The target is riboflavin kinase, the enzyme that phosphorylates riboflavin to make flavin mononucleotide. Its binding site here spans helices, loops and strands, with aromatic side chains flanked by charged ones.

Target sequence: MDAEHYVRASPAEVVRLSGVVSSGLGRAHVFMSQKHYQTQFKRVLGVGAWPGTLNVDLPEECLEEYGSLRVSAGLDEGDASTEPEPQRIDGFERDGRSFGGATAFVARISRDEGSWVDCAVLIPDLTRHTQTAEVISGTFLREGLPCEDGDVVQIELS

Starting design, a helical minibinder of 88 residues: MSEEEKDLLEFMFRIIRENLEKLKSGELDISNPENRNILLFAAAYYYLAIKYGAPDEEREEILQLIKERFGDKYSKEELYELGKRASQ

Structure prediction before any mutation:
């Protein structure tokens, strides 16, 4: 009957996170600016990434979902889901320094659910975050959404 | 400044110089996202270099490259504040 109006995956297949924008220490753009990472971010995002992250502090209600992403990224034990599909970012060594890998999950992000910006959730191999999602995008999200620390944002992973 | 911070800033300086040097000279259009991202990243370096005490010569080189590509639109103070925001 109305099958032609079904354009996207059902809501049950979409992983959703919601949380509060926060600031980090600003070191991410030093790591993310390197060509090795940017080439891979371009593969994941379709465009080169702003060399920084948006931190999104997750409420307790989201931690089971975020934990599933950590399992899919290989950081925690558990049954990995095939969706959302993890995208691998390989690390490298340069000048005696090791730059770690990460797992990316293609997503979209919004401050008000009517206006979405393409992004990815990034989980570095060496992350200490269990309650904060790091988001990358081709756009500087603080200007693109826009948003500030304390704003609530929504993330939908494909 | 720690040795790790020094190494990272030196690496960042090289990347930013390369990115700016690839842009043609003139008053580039910052409504173009690629140009805007390069400017914002250079401003973030300027902020962090001051915060961590990187050499004056490297900061001045980046300022000159910005001026050559984006014109005299940005004072040092404006770049510092832009970089601080971009580094959040």
């Amino acid at each position: 009957m109305d099958a032609e109006h079904y354009v996207r995956a059902s809501p049950a297949e979409v992983v959703r996170l919601s949380g509060v924008v926060s600031s980090g220490l600003g070191r991410a753009h030093v790591f993310m600016s390197q060509k090795h990472y940017q080439t891979q971010f371009k593969r994941v995002l379709g465009v080169g990434a702003w060399p920084g992250t948006l931190n999104v502090d997750l409420p307790e209600e989201c931690l089971e979902e975020y934990g599933s992403l950590r399992v899919s990224a290989g950081l925690d034990e558990g049954d990995a889901s095939t969706e959302p599909e993890p995208q691998r970012i390989d690390g490298f060594e340069r000048d005696g320094r090791s730059f770690g890998g990460a797992t990316a999950f293609v997503a979209r992000i919004s401050r008000d659910e009517g206006s979405w910006v393409d992004c990815a959730v990034l989980i570095p191999d060496l992350t200490r975050h269990t309650q904060t999602a790091e988001v990358i995008s081709g756009t500087f999200l603080r200007e693109g959404l826009p948003c500030e620390d304390g704003d609530v944002v929504q993330i939908e992973l494909s | 400044m720690s040795e790790e911070e020094k190494d990272l800033l030196e690496f960042m300086f090289r990347i930013i110089r390369e990115n700016l040097e690839k842009l043609k000279s003139g008053e580039l259009d910052i409504s173009n996202p690629e140009n805007r991202n390069i400017l914002l990243f250079a401003a973030a370096y300027y902020y962090l270099a001051i915060k961590y005490g990187a050499p004056d010569e490297e900061r001045e080189e980046i300022l000159q490259l910005i001026k050559e590509r984006f014109g005299d639109k940005y004072s040092k103070e404006e770049l510092y504040e832009l970089g601080k925001r971009a580094s959040q």

Binder helix 1 lies against target Val30, Phe31 and Gln34, while helices 2 and 4 meet target Trp50 and Phe140. All structures and changes in binding described here are computational predictions, not measurements. Each mutant is made from the reference, meaning the best binder so far, and compared with it.

## Gln88 to Trp

Gln88, the binder's C-terminal residue, rests against target Arg142. With Trp in its place, computed binding goes down. The mutant has no reliably predicted placement on the target, so its contacts are unknown. The indole may be too bulky for this spot.

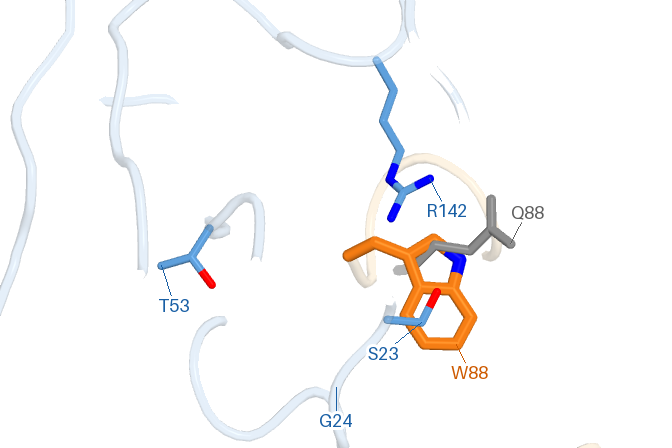
Gln88 to Trp beside target Ser23, Gly24, Thr53 and Arg142, with the old side chain gray, the new one orange and target residues blue. Here and below, any dashes link polar atoms that lie close in one sampled model; some don't hold up in repeat predictions, and the text doesn't count them.

## Glu4 to Gln and Ala86 to Phe

Binder Glu4, in helix 1, has no lasting contact with the target, whereas Ala86, in helix 4, sits against target Trp50 and Phe140. Computed binding goes down for the pair, and the binder's position becomes uncertain. A phenyl ring could crowd the two target aromatics, but the effects of the two mutations cannot be separated.

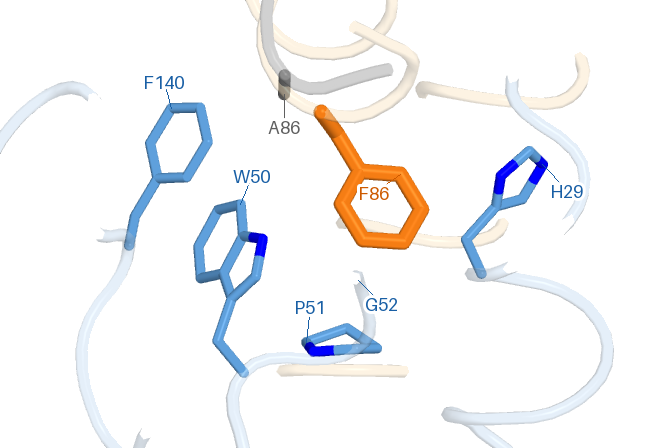
Ala86 to Phe with target His29, Trp50, Pro51, Gly52 and Phe140.

## Ala86 to Leu

Here the only change is at binder Ala86, where Leu replaces the small residue touching target Trp50 and Phe140. Computed binding goes down, again without a dependable model of the complex. Leu often suits aromatic surfaces, so size is a likelier problem than hydrophobicity.

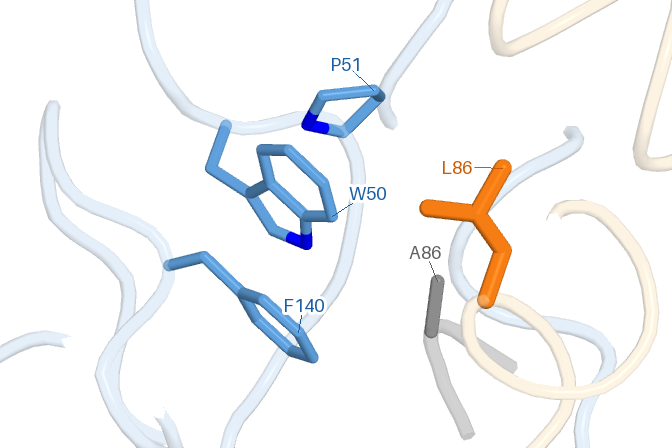
Ala86 to Leu with target Trp50, Pro51 and Phe140.

## Phe13 to Leu

Phe13 lies in binder helix 1 and makes no consistent target contact. With Leu there, computed binding goes up, and this mutant replaces the starting design as the reference.

Leu13 does not engage the target either, but a hydrogen bond appears between the backbones of binder Gln88 and target Gly24. The smaller side chain may let the helices settle differently, although nothing at position 13 directly explains the gain.

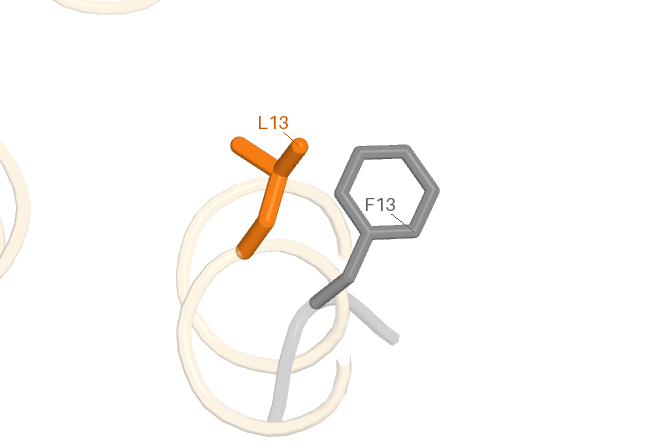
Phe13 to Leu, with no target residue near enough to be drawn.

## Phe11 to Leu and Ala86 to Ile

In the reference, Phe11 of binder helix 1 leans on target Val30 and Gln34, and binder Ala86 still meets target Trp50 and Phe140. Changing both sends computed binding sharply down, and no clear bound arrangement emerges. Losing an aromatic face at 11 and adding branched bulk at 86 could each contribute.

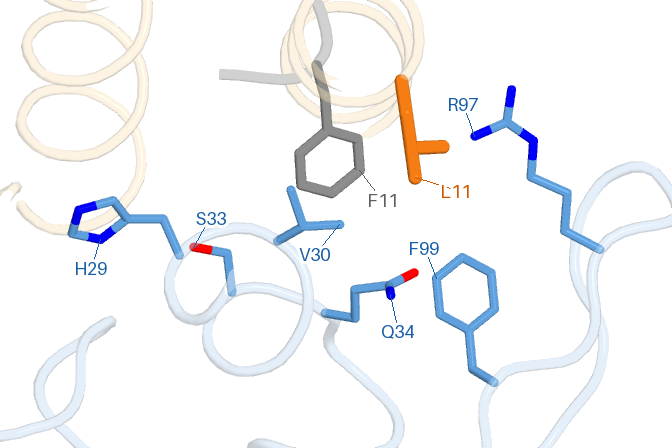
Phe11 to Leu with target His29, Val30, Ser33, Gln34, Arg97 and Phe99.

## Arg85 to Ala

Arg85, in binder helix 4, only grazes target Phe140, Arg142, Glu143 and Glu148. When it is cut back to Ala, computed binding goes down.

Ala85 brushes target Phe140 and Arg142 but reaches neither glutamate. Binder Leu8 gains contact with target Val30, while binder Gln88 loses its bond to target Gly24. Even loosely placed, the positive charge of Arg probably complements the acidic pair.

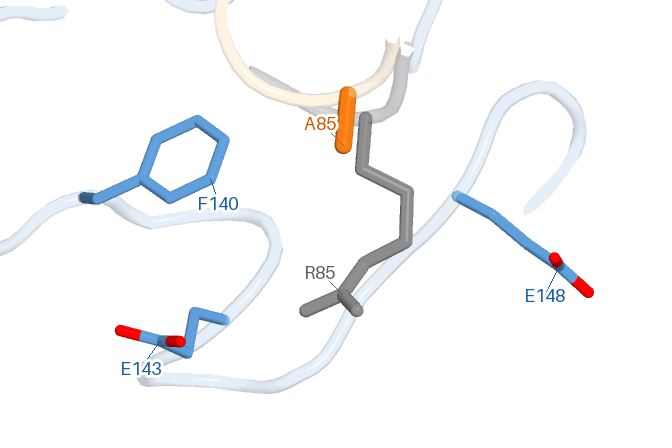
Arg85 to Ala with target Phe140, Glu143 and Glu148.

## Ala86 to Val

This mutation adds two methyl groups to binder Ala86, which faces target Trp50 and Phe140. Computed binding goes down.

Val86 keeps both contacts. Binder Leu8 picks up target Arg27 and Val30, and binder Phe41 also reaches Val30, but the bond from binder Gln88 to target Gly24 disappears. Even modest bulk may shift the end of helix 4, and Val is less suited to a helix than Ala.

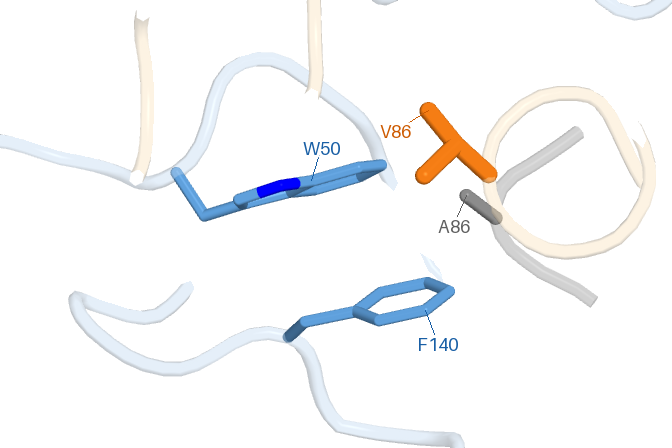
Ala86 to Val with target Trp50 and Phe140.

## Arg85 to Val

Val replaces binder Arg85, which lightly touches target Phe140, Arg142, Glu143 and Glu148. The mutation takes computed binding down. Val85 fits more closely against target Phe140 and Arg142, yet misses the glutamates. Together with the Ala mutant, this suggests that reach and charge matter more here than nonpolar packing.

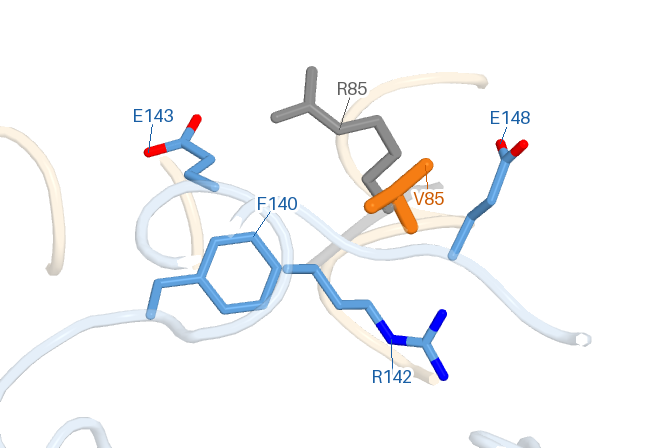
Arg85 to Val with target Phe140, Arg142, Glu143 and Glu148.

## Arg36 to Gln

Arg36, in binder helix 2, forms a salt bridge with target Glu143. With Gln, computed binding goes down steeply, and the binder can no longer be placed with confidence. Gln is shorter and neutral, so the result points to this charge pair as an anchor of the interface.

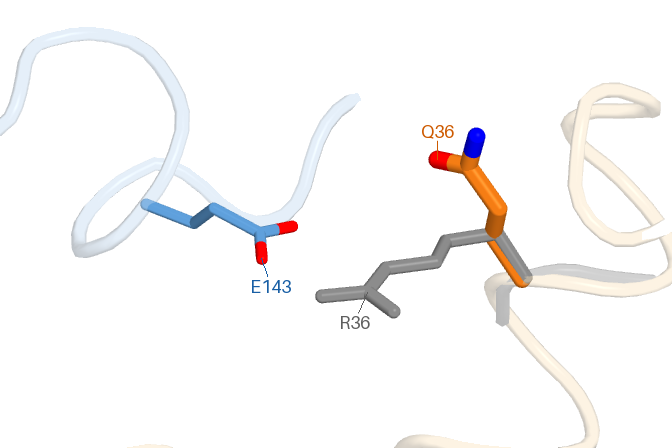
Arg36 to Gln near target Glu143, with the mutant superimposed on the reference's pose.

## Tyr45 to Gln

Tyr45, also in binder helix 2, has no stable partner on the target. On changing it to Gln, computed binding goes up by a large margin. The mutant becomes the reference, carrying Leu13 and Gln45.

Gln45 hydrogen bonds to target His29. Elsewhere, binder Met12 meets target Arg27, binder Lys22 bonds to the backbone of target Ser33, and binder Leu40 touches target Glu143, while binder Asn37 leaves target Trp50. The flexible amide probably reaches the histidine in a way the rigid phenol cannot, and removing the ring may help the binder seat itself.

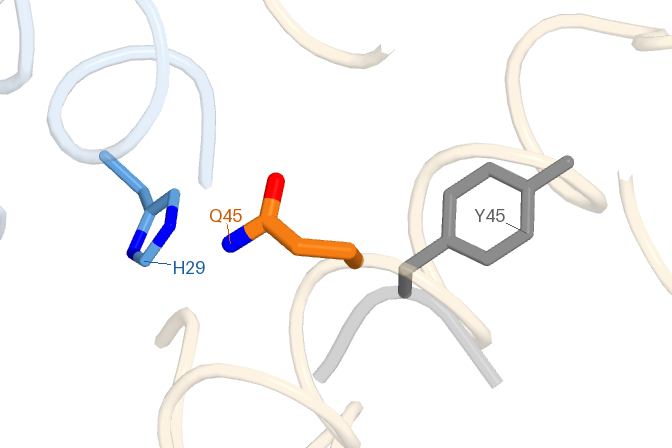
Tyr45 to Gln with target His29.

## Asp7 to Leu

Asp7, in binder helix 1, hydrogen bonds through its backbone to target Arg97. Computed binding goes down with Leu, which only skims that arginine. Binder Ala86 also trades a backbone hydrogen bond to target Trp50 for simple packing. An acidic side chain may help hold the arginine nearby, which a hydrocarbon would do poorly.

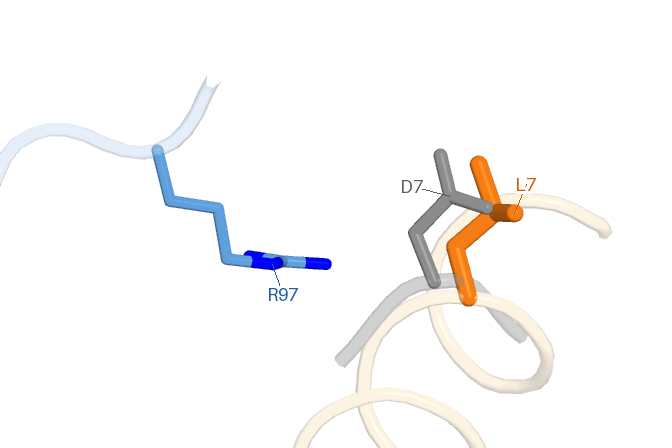
Asp7 to Leu with target Arg97.

## Ile15 to Ser and Ala86 to Leu

Ile15, in binder helix 1, lies on target Val30 and Gln34, and the backbone of binder Ala86 bonds to target Trp50. The double mutant's computed binding goes far down.

Ser15 hardly reaches either old partner. Leu86 presses on target Trp50 and Phe140, and its backbone bonds to target His29. Binder Leu8 gains target Arg27, but binder Leu40, Phe41 and Gln88 each lose a contact. A gap at 15 and crowding at 86 plausibly combine, though Ser15 is not tested alone.

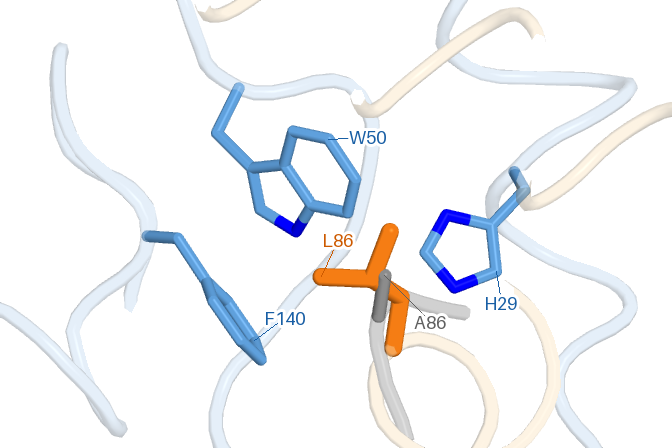
Ala86 to Leu with target His29, Trp50 and Phe140.

## Ile15 to Gln and Asp29 to Trp

Binder Ile15 contacts target Val30 and Gln34, while binder Asp29, in the loop after helix 1, sits at the fringe of target Lys35, Gln38 and Gly48. Computed binding goes up, and both mutations pass into the reference.

Gln15 keeps the old packing, adds target Ser33 and hydrogen bonds to target Arg94. Trp29 spreads over target Ser33, Gln38, Gly48 and Pro51, with hydrogen bonds to Gln38 and the backbone of Ala49. Binder Phe11 gains target Val30, while binder Asp7 and Lys22 lose their hydrogen bonds and Gln88 leaves target Arg142. Both new side chains combine packing with polar bonding, so either or both may account for the gain.

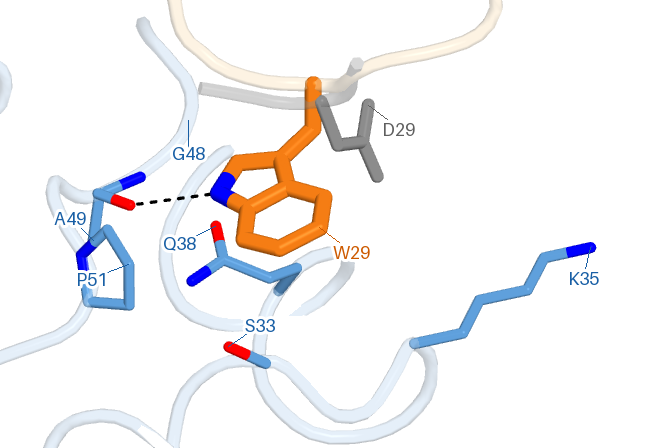
Asp29 to Trp with target Ser33, Lys35, Gln38, Gly48, Ala49 and Pro51.

## Trp29 to Ser and Arg36 to His

Binder Trp29 covers the patch around target Gln38 and Pro51, and binder Arg36 pairs with target Glu143. When both are replaced, computed binding goes down.

Ser29 retains only packing on target Gln38. His36 touches and hydrogen bonds to target Glu143 without a salt bridge, and binder Arg85 loses its own bridge to that residue. New bonds from binder Lys22 and Ser31 to the target backbone apparently cannot offset the lost surface and charge, though each mutation's share is unknown.

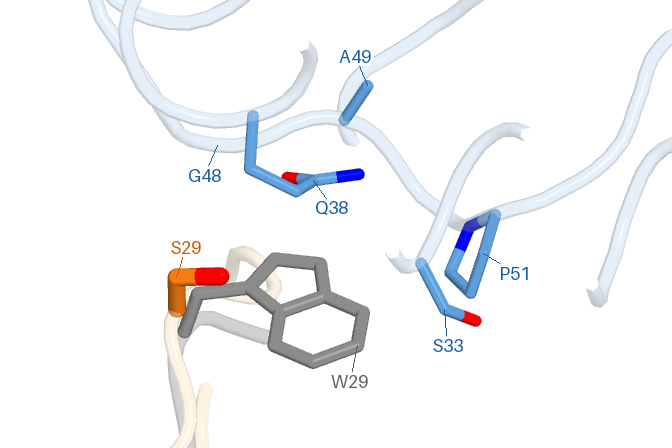
Trp29 to Ser with target Ser33, Gln38, Gly48, Ala49 and Pro51.

## Leu8 to Phe and Asn19 to Asp

Both positions are in binder helix 1, where Leu8 nestles against target Phe31 and Arg97, and Asn19 hydrogen bonds to target Ser33. Computed binding goes down, so neither mutation is kept.

Phe8 contacts target Arg27 and Phe31, and Asp19 preserves the hydrogen bond. Target Arg97 gains a salt bridge with binder Asp7 but comes close to the like charge of binder Arg14, and binder Met12 and Gln15 lose some packing. The larger ring may displace the helix, although the new charge at 19 could also contribute.

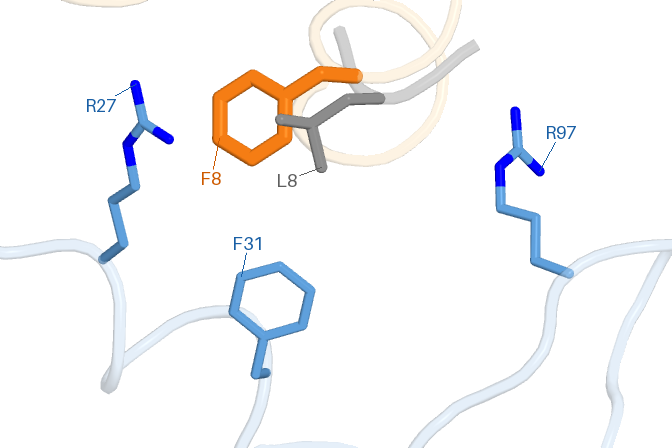
Leu8 to Phe with target Arg27, Phe31 and Arg97.

## The resulting design and the target's preferences

The best design carries Phe13 to Leu, Ile15 to Gln, Asp29 to Trp and Tyr45 to Gln. Its computed binding is far above that of the start, and its interface is confidently predicted.

Final sequence: MSEEEKDLLEFMLRQIRENLEKLKSGELWISNPENRNILLFAAAQYYLAIKYGAPDEEREEILQLIKERFGDKYSKEELYELGKRASQ

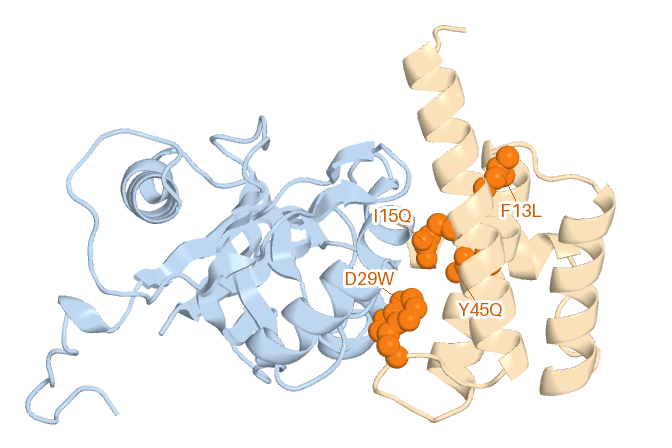
The whole final complex, with the target pale blue, the binder pale orange and side chains that differ from the start as orange spheres.

The predictions favor a binder with nonpolar packing bordered by polar bonds. Binder Leu8, Phe11 and Met12 cover the area around target Val30 and Phe31, while binder Ile30, Leu40 and Phe41 surround target Trp50. The strongest single-mutation evidence supports Gln at binder position 45, bonding to target His29, and Arg at 36, pairing with target Glu143. Also favored in the binder are Arg85, facing target Glu143 and Glu148, Leu13 off the interface, and the combination of Gln15 and Trp29. Binder Arg14 and Glu18 add salt bridges to target Asp95 and Arg94, respectively, though neither is tested by mutation.

The predictions disfavor removing the binder's positive charge at 36 or 85, growing position 86 beyond Ala, and placing Leu at 7 or Trp at 88. Shrinking residues 11, 15 or 29 and enlarging residue 8 also look unfavorable, but that evidence comes only from double mutants.